Nanobody variants against an aspartyl protease

The target is an aspartyl protease: MGLTTQKLVVKERRQARRKATVNFLIDSGAVYSLVSAPLLKRLGIRPHRQVEFALADGTRITRKVGDAYFEYRGQGAAAPVIFGEEGDEPLLGATTLESLGLVLDPFKRQLIPMRMLLV

The starting nanobody, numbered sequentially along its chain: QWQLVESGGGLVQAGGSLRLSCTASGFTFSDFAMGWYRQTAGNEREWVALINRVGRTLYADSVKGRFTISRDNAKNTVYLQMNSLKPEDTAVYYCTAKNGGISGSPAEYWGQGTPVTVSS

A model of the two together, with the target as the first chain:
């Protein structure tokens, strides 16, 4: 799967008025999506748990996780989101893609409904 | 063993320019978002710029329009061109390499820093 970016809207919930358009790197190798903590806070999204990661050099980091509502071309779903640092690139992870019912089209390099690949 | 080695720092007059370089080894450079942070005396580190794996750039508001981040994947090098320097840009500048995916082991690497002094 090649490197591709796509813009999605991020909100606290489907009816929320505050929203942000985020240009995500599509990373199906990542389980959860990542968005900067200042952006998530501005949208009113709060963390509800912490996750610990072991880095390649044995160092451990802890990241907070919350829930966000993601929209792509009028389709939306709630999915987990990691609270990233301000300098972290936004990533769209596998759980968000699955929740939206989307997959990366390897030819056009854009997100398409999963069922379009089963024909 | 991974390395990030910064260079190009030094003393410069206000209004001048410097170009910082950071050369990486020991990991697949093209799989990482590269960035710069800086730390002024007595303060927390502050993010400066990011260039992601597809070449998109982001800047802190304090440097937007004056600083340019770029990368050369063939040379495993990220650059920070700093123009129109101000005394408040005086800091130690740190190169970073981050891979935010969690399907494998995520990685976050920091250089040792290169000092920049901007005199008035």
């Amino acid at each position: 799967m090649g490197l591709t970016t796509q813009k999605l809207v991020v909100k606290e919930r489907r009816q929320a008025r505050r929203k942000a358009t985020v240009n995500f790197l599509i990373d199906s190798g990542a389980v959860y999506s990542l968005v900067s903590a200042p952006l998530l806070k501005r949208l009113g999204i709060r963390p509800h748990r912490q996750v610990e990661f072991a880095l390649a050099d044995g160092t451990r980091i802890t990241r907070k996780v919350g829930d966000a509502y993601f929209e792509y071309r009028g389709q939306g779903a709630a999915a987990p989101v990691i609270f990233g640092e301000e300098g972290d690139e936004p990533l769209l992870g596998a759980t968000t893609l699955e929740s939206l019912g989307l997959v990366l089209d390897p030819f056009k390099r854009q997100l398409i409904p999963m069922r379009m690949l089963l024909v | 063993q991974w390395q990030l080695v910064e260079s190009g720092g030094g003393l410069v007059q206000a209004g001048g320019s410097l170009r910082l370089s950071c050369t990486a080894s020991g990991f697949t450079f093209s799989d990482f978002a590269m960035g710069w942070y800086r730390q002024t005396a007595g303060n927390e580190r502050e993010w400066v710029a990011l260039i992601n794996r597809v070449g998109r750039t982001l800047y802190a508001d304090s440097v937007k329009g004056r600083f340019t981040i770029s990368r050369d994947n063939a040379k495993n090098t990220v650059y920070l061109q700093m123009n129109s320097l101000k005394p408040e840009d005086t800091a130690v500048y740190y190169c970073t390499a981050k891979n935010g995916g969690i399907s494998g082991s995520p990685a976050e690497y920091w250089g040792q820093g290169t000092p920049v002094t901007v005199s008035s």

All structures and binding effects here come from computation rather than measurement.

The first trial combines R56→Q in the binder's CDR2 with K98→N and S105→I in CDR3, and I expect it to weaken binding. Neither the start nor the variant can be placed reliably on the target, so contacts cannot tell us why. The start remains our reference, the best design so far.

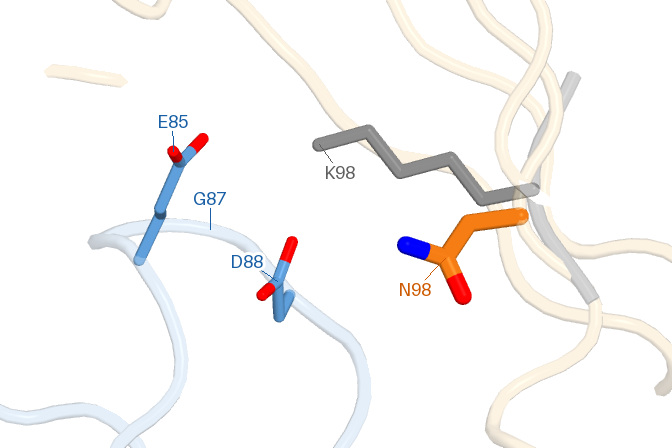
Binder mutation K98→N near target E85, G87 and D88, with the old side chain gray, the new one orange and target residues blue. Each close-up shows one of several predicted models, with close polar atoms joined by dashes; the description keeps to bonds found in a majority of the models.

With N52→R in CDR2, the binder is predicted to underperform the reference. A small amide gives way to a long, positive side chain, but there is again no trustworthy complex to interpret.

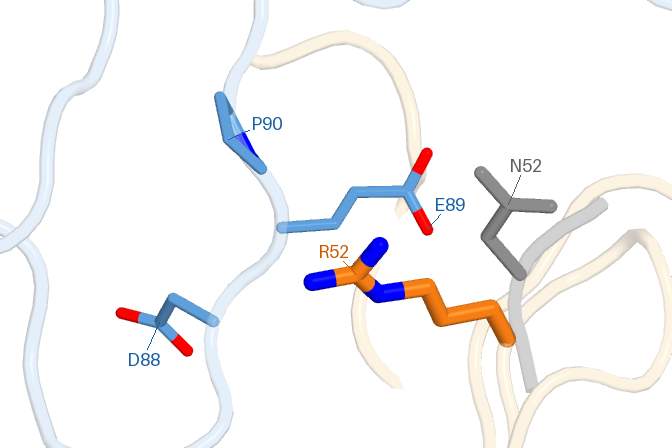
Binder mutation N52→R near target D88, E89 and P90.

The variant with R53→F, G101→E and S105→V is one to drop, as it is modelled to bind worse. It loses a positive charge in CDR2 and gains a negative one in CDR3. Its position on the target is uncertain, and no single mutation can be blamed.

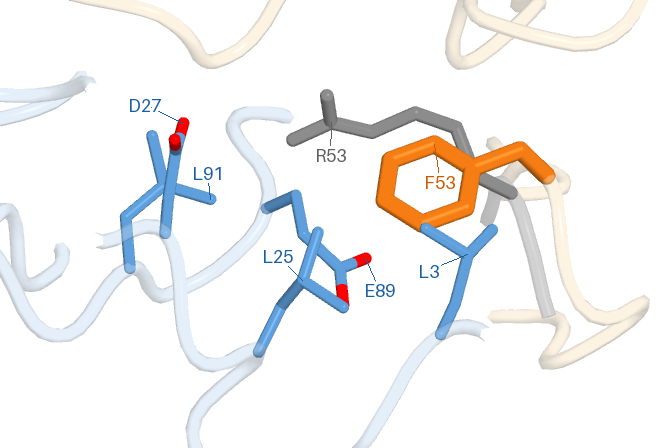
Binder mutation R53→F near target L3, L25, D27 and E89.

Predicted engagement of the target by the G101→Y variant intensifies. There is now a credible complex, in which the CDR3 tyrosine lies against target L34, F53 and I61 and hydrogen bonds to target R63. The ring probably helps by covering a hydrophobic patch that glycine could not. This becomes the reference.

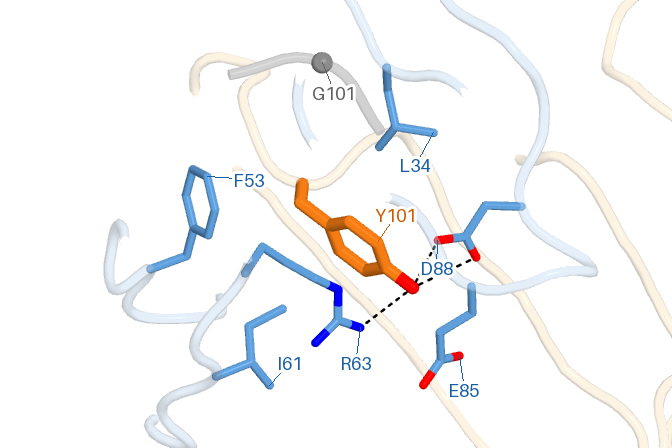
Binder mutation G101→Y near target L34, F53, I61 and R63, with the old binder laid onto the new pose.

For R56→D, G100→F and I102→G together, the call is that predicted binding goes up. In CDR2, R56 rested against target N23, whereas D56 hydrogen bonds to target T5 and N23. In CDR3, G100 only grazed target L91, while F100 presses against target L55, I61 and R63. Binder position 102 stays in light contact, with target G29 before and target D27, G29 and A30 after.

Elsewhere, binder Y37 gains contact with target G87, binder V54 meets target L25, and binder R53 forms a backbone hydrogen bond to target E89. Added hydrophobic burial and a more pliable loop may help the whole binder settle, though the credit cannot be divided. All three mutations carry forward.

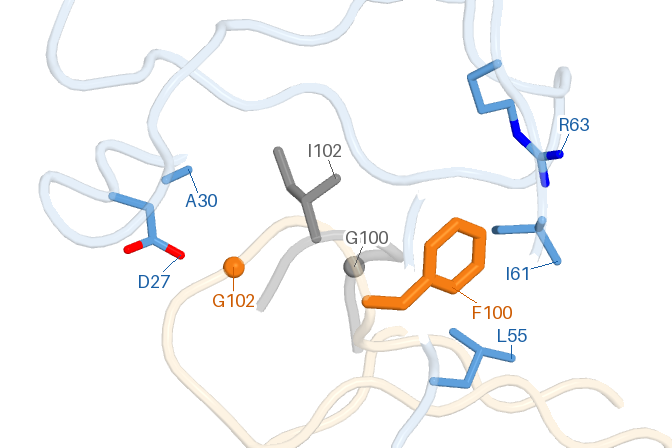
Binder mutations I102→G and G100→F near target D27, A30, L55, I61 and R63, with the old binder laid onto the new pose.

My expectation is that K98→D greatly weakens binding. In the reference, this CDR3 lysine forms salt bridges with target E85 and D88. Aspartate would put a negative charge beside those carboxylates, which probably explains why the variant has no dependable placement.

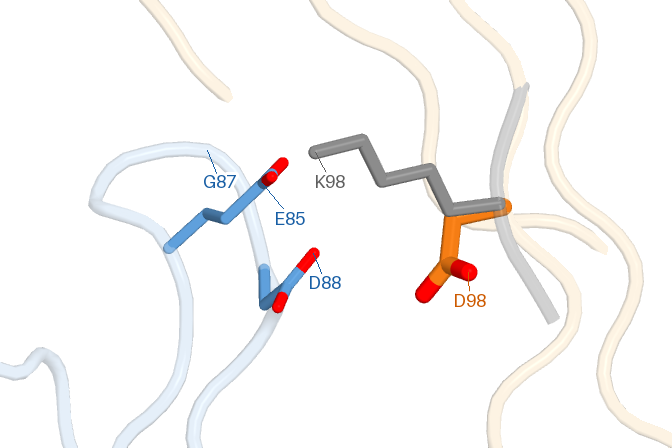
Binder mutation K98→D, laid onto the earlier pose, near target E85, G87 and D88.

With K98→E, the binder is computed to fall far short of the reference. Glutamate reaches farther than aspartate, yet the complex is just as unresolved. Extra length seems no help when the charge matches that of target E85 and D88.

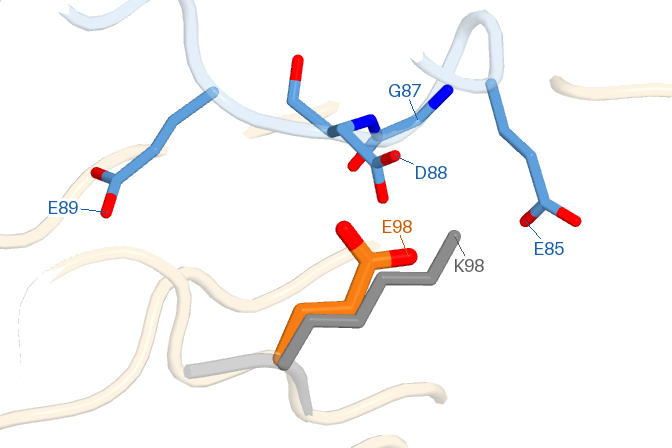
Binder mutation K98→E, laid onto the earlier pose, near target E85, D88 and E89.

The variant carrying D56→M, G102→D and P106→I is set aside, with much worse predicted binding. Binder M56 touches target N23 but loses the hydrogen bonds to it and to target T5. Binder D102 only skims target G29, A30 and V31. Binder I106 keeps proline's contact with target L55 and its backbone pairing with target A56, adding packing against target F53 and I61 and a backbone bond to target A54.

Binder G104 also pairs with target A54, and binder F100 trades target I61 for L34 and L91. Binder R53, however, loses target L25 and its backbone bond to target E89. I suspect the CDR2 losses, or a new acid near target D27, outweigh the added CDR3 contacts.

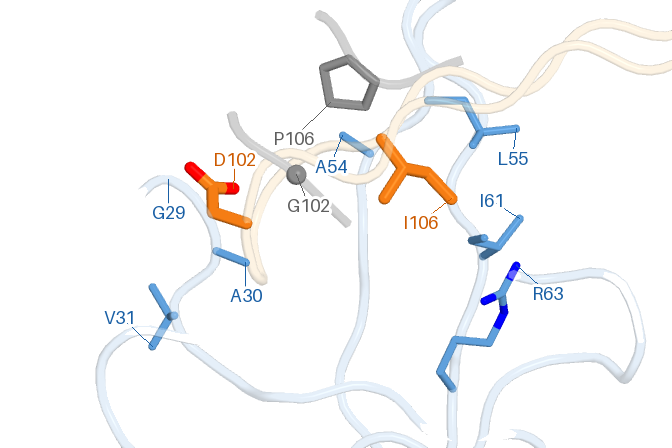
Binder mutations P106→I and G102→D near target G29, A30, V31, A54, L55 and I61.

With E108→D in CDR3, modelled engagement wanes sharply. Binder E108 forms a salt bridge with target R63, despite lying close to the like charge of target E85. Aspartate keeps the charge but is a methylene shorter, and the binder no longer docks convincingly. Reach therefore appears to matter here.

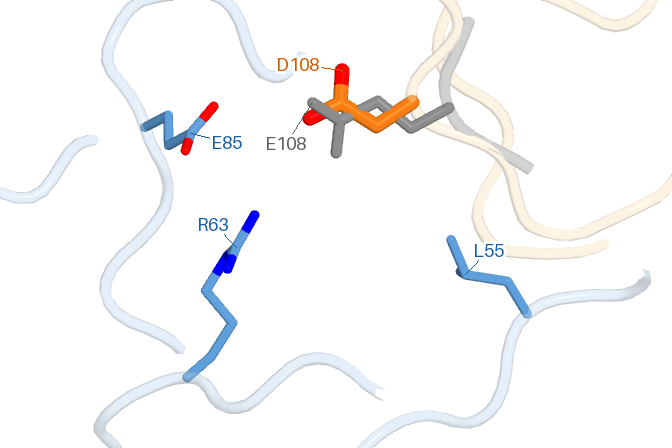
Binder mutation E108→D, laid onto the earlier pose, near target L55, R63 and E85.

The call for Y101→G is that predicted binding rises. In the reference, the tyrosine contacts target L34, F53, I82, D88 and L91 and hydrogen bonds to target R63 and D88. Glycine merely brushes target D27, A30 and L91, but its neighbours adjust. Binder F100 leaves target R63 and picks up target L34, binder P106 meets target F53, and binder G102 makes a backbone hydrogen bond to target D27.

My reading is that tyrosine is useful while binder position 100 is glycine, but once F100 can cover the hydrophobic patch, a second ring hinders the loop's fit. The variant with G101 restored becomes the reference.

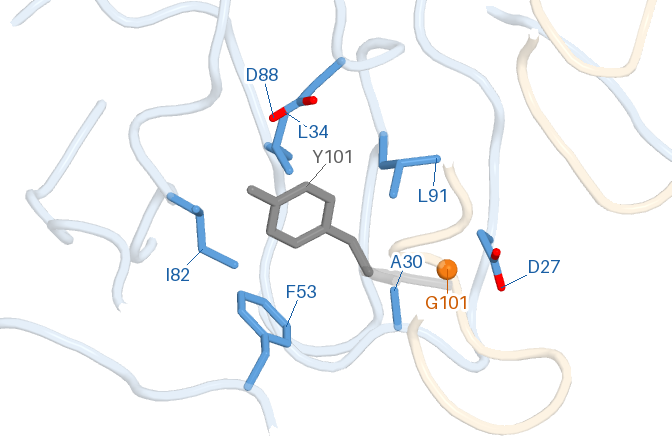
Binder mutation Y101→G near target D27, L34, F53, I82, D88 and L91.

Taking V54→W, K98→R and G102→N together, I expect much weaker binding. In the reference, binder V54 sits against target L3 and L25, K98 pairs with the target's acids, and G102 bonds to target D27. The variant has no reliable placement. Each replacement is larger, so crowding is plausible, but this trial cannot say whether arginine alone would serve at 98.

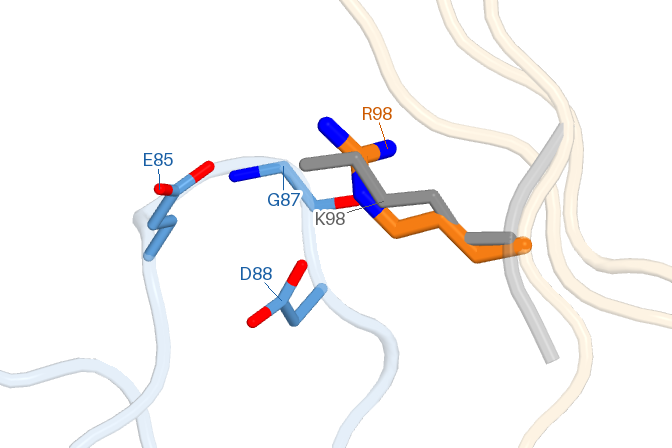
Binder mutation K98→R, laid onto the earlier pose, near target E85, G87 and D88.

With R53→K, the binder is predicted to trail the reference by a wide margin. Lysine still lies against target L3 and L25, but lacks arginine's salt bridges with target D27 and E89, along with its packing and backbone bond to E89. Binder L50 also loses target G87, and binder V54 loses target L25. The broad guanidinium group apparently links the acids in a way that lysine's amine cannot.

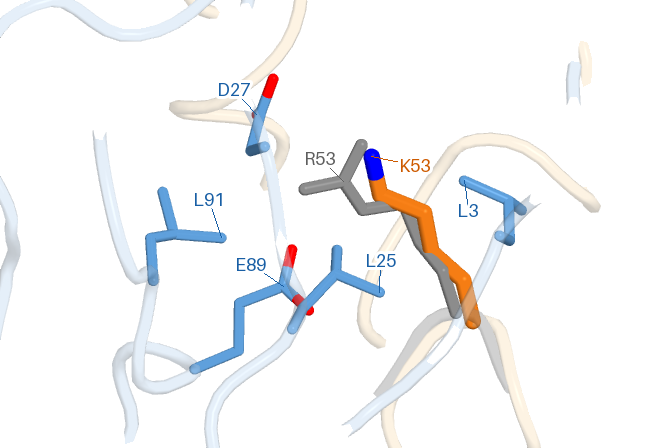
Binder mutation R53→K near target L3, L25, D27 and E89.

The R53→S, F100→Y and E108→L variant is dropped, since it is computed to bind far worse. It removes the binder charges that pair with target D27, E89 and R63, and adds a hydroxyl to the ring lying against target L34, I61 and D88. The missing salt bridges are my main suspects, but without a credible complex or a separate trial, tyrosine's effect is unknown.

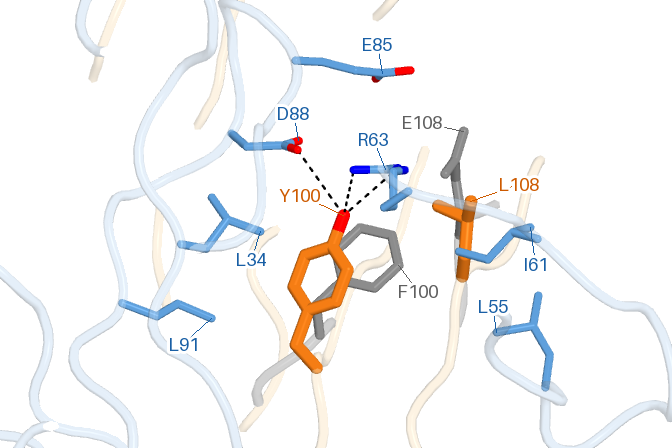
Binder mutations F100→Y and E108→L near target L34, I61, R63, E85 and D88.

Engagement by the K98→H variant is predicted to fall steeply, and no clear binding mode emerges. Histidine is shorter than lysine and mostly neutral at physiological pH, so it is probably a poor partner for target E85 and D88.

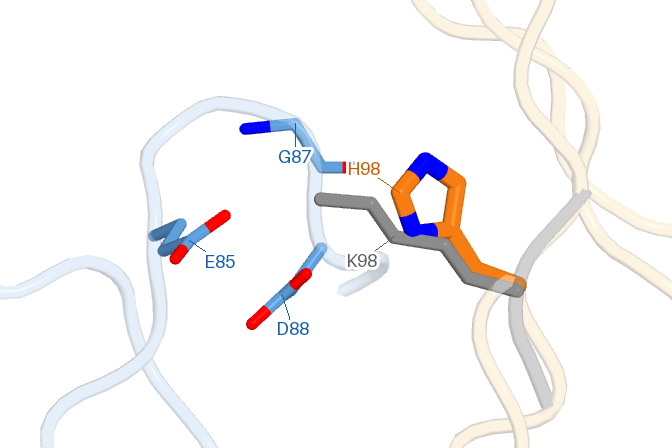
Binder mutation K98→H, laid onto the earlier pose, near target E85, G87 and D88.

For D56→R, K98→E and E108→Y, computed binding is far down. These replace the binder residues that hydrogen bond to target N23, bridge target E85 and D88, and pair with target R63, leaving the complex uncertain. K98→E was very damaging alone on an earlier reference, so it may suffice to explain this result.

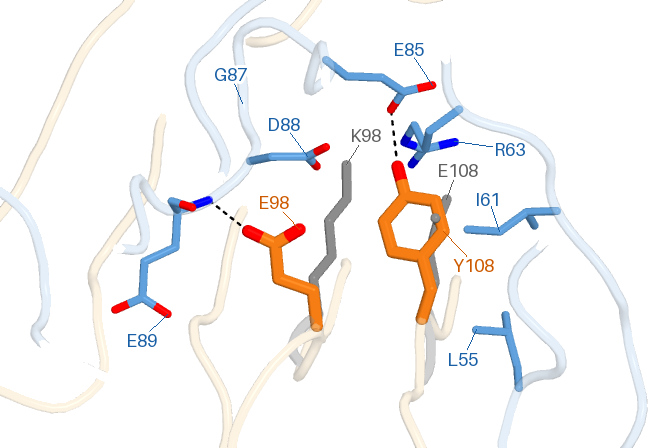
Binder mutations K98→E and E108→Y near target R63, E85 and D88.

K98→D comes up again, now with glycine at binder position 101, and I expect it to weaken binding severely. The lysine's salt bridges to target E85 and D88 cannot form, and the binder finds no settled position. The preference for positive charge seems to hold with either version of the loop.

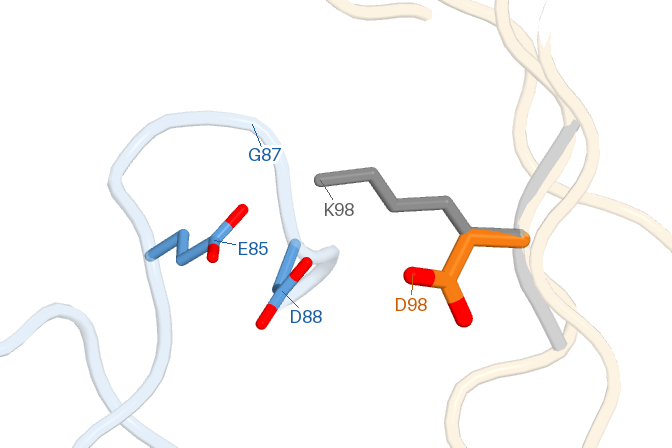
Binder mutation K98→D, laid onto the earlier pose, beside target E85, G87 and D88.

With K98→G, the binder is modelled to perform far below the reference, again without a dependable complex. Glycine brings neither bulk nor a repelling charge to target E85 and D88. This suggests that simply losing lysine's interactions is costly, although added backbone flexibility could contribute.

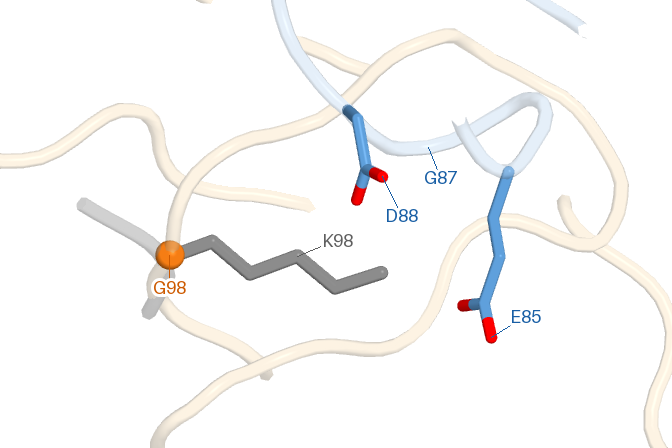
Binder mutation K98→G, laid onto the earlier pose, near target E85, G87 and D88.

The variant with L50→I, N52→Q and G102→A is discarded, with much poorer predicted binding. In CDR2, I50 keeps leucine's contact with target G87 but loses target E89, while Q52 touches E89 as asparagine did. Binder A102 only grazes target D27, without glycine's backbone bond. Binder R53 also loses its salt bridge to D27, and framework Y37 loses its packing and hydrogen bond to target G87. These modest substitutions seem collectively to disturb a close fit.

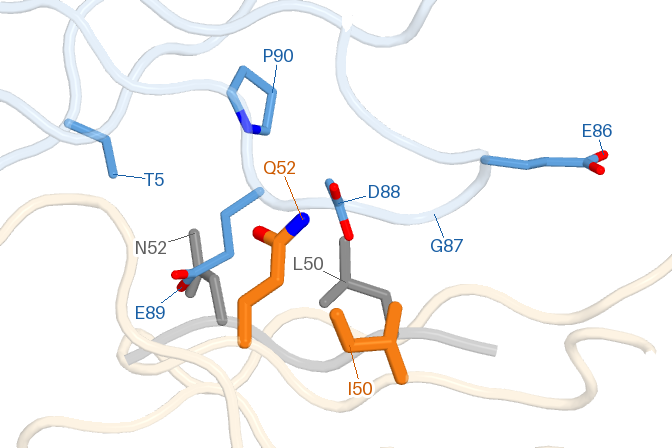
Binder mutations L50→I and N52→Q near target G87, D88, E89 and P90.

With G101→H, G102→F and A107→M, predicted engagement wanes markedly. Binder H101 rests against target D27, but F102 loses the backbone bond to that residue and finds no lasting partner. Binder M107 likewise loses alanine's faint contact with target L55 and A56. Binder R53 gives up its packing and backbone bond to target E89, and binder F100 leaves target L34. The added bulk probably shifts the loop while offering little in return.

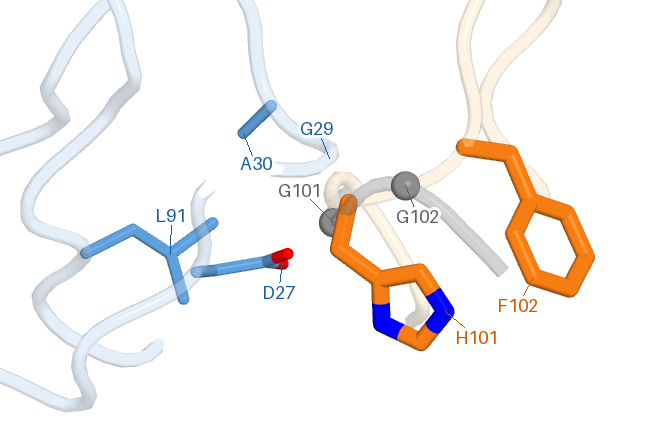
Binder mutations G101→H and G102→F near target D27, G29, A30 and L91.

The best design overall is the reference left by Y101→G, which differs from the start by R56→D, G100→F and I102→G. It has a confidently modelled interface and is predicted to bind far better than the start.

Its sequence is: QWQLVESGGGLVQAGGSLRLSCTASGFTFSDFAMGWYRQTAGNEREWVALINRVGDTLYADSVKGRFTISRDNAKNTVYLQMNSLKPEDTAVYYCTAKNFGGSGSPAEYWGQGTPVTVSS

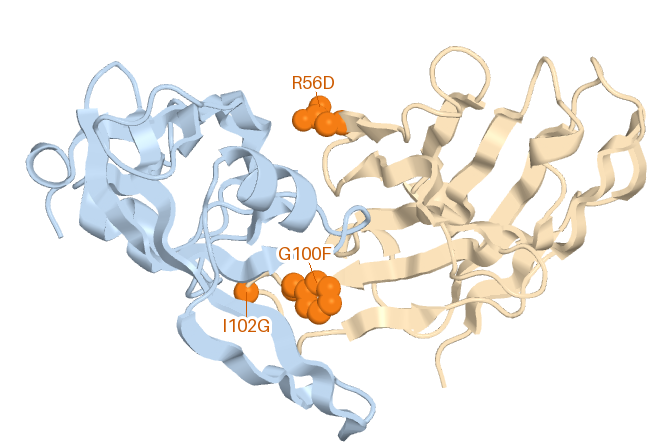
The final complex, with the target pale blue, the binder pale orange and side chains that differ from the start as orange spheres.

Against this target, the predictions favor precisely placed charges on the binder: lysine at 98 for target E85 and D88, arginine at 53 for target D27 and E89, and glutamate at 108 for target R63. Single mutations support each choice. They also favor an aromatic ring over target L34 and I61, best supplied here by binder F100, followed by glycines at 101 and 102 that appear to let the backbone approach target D27.

The supporting positions are less directly tested. Binder D56 offers a hydrogen bond to target N23, V54 gives a compact hydrophobic contact with target L3 and L25, and binder S105 and P106 meet target A56, with the proline also against target F53. Binder A33, Y37, W47, L50 and N52 cradle the target loop from E86 to E89.

The predictions disfavor acidic or neutral replacements for binder K98, a second ring at 101 beside F100 and, less certainly, anything larger than glycine at 102. Even mutations that preserve charge, R53→K and E108→D, are predicted to be very costly, so side-chain shape and reach deserve as much care as charge.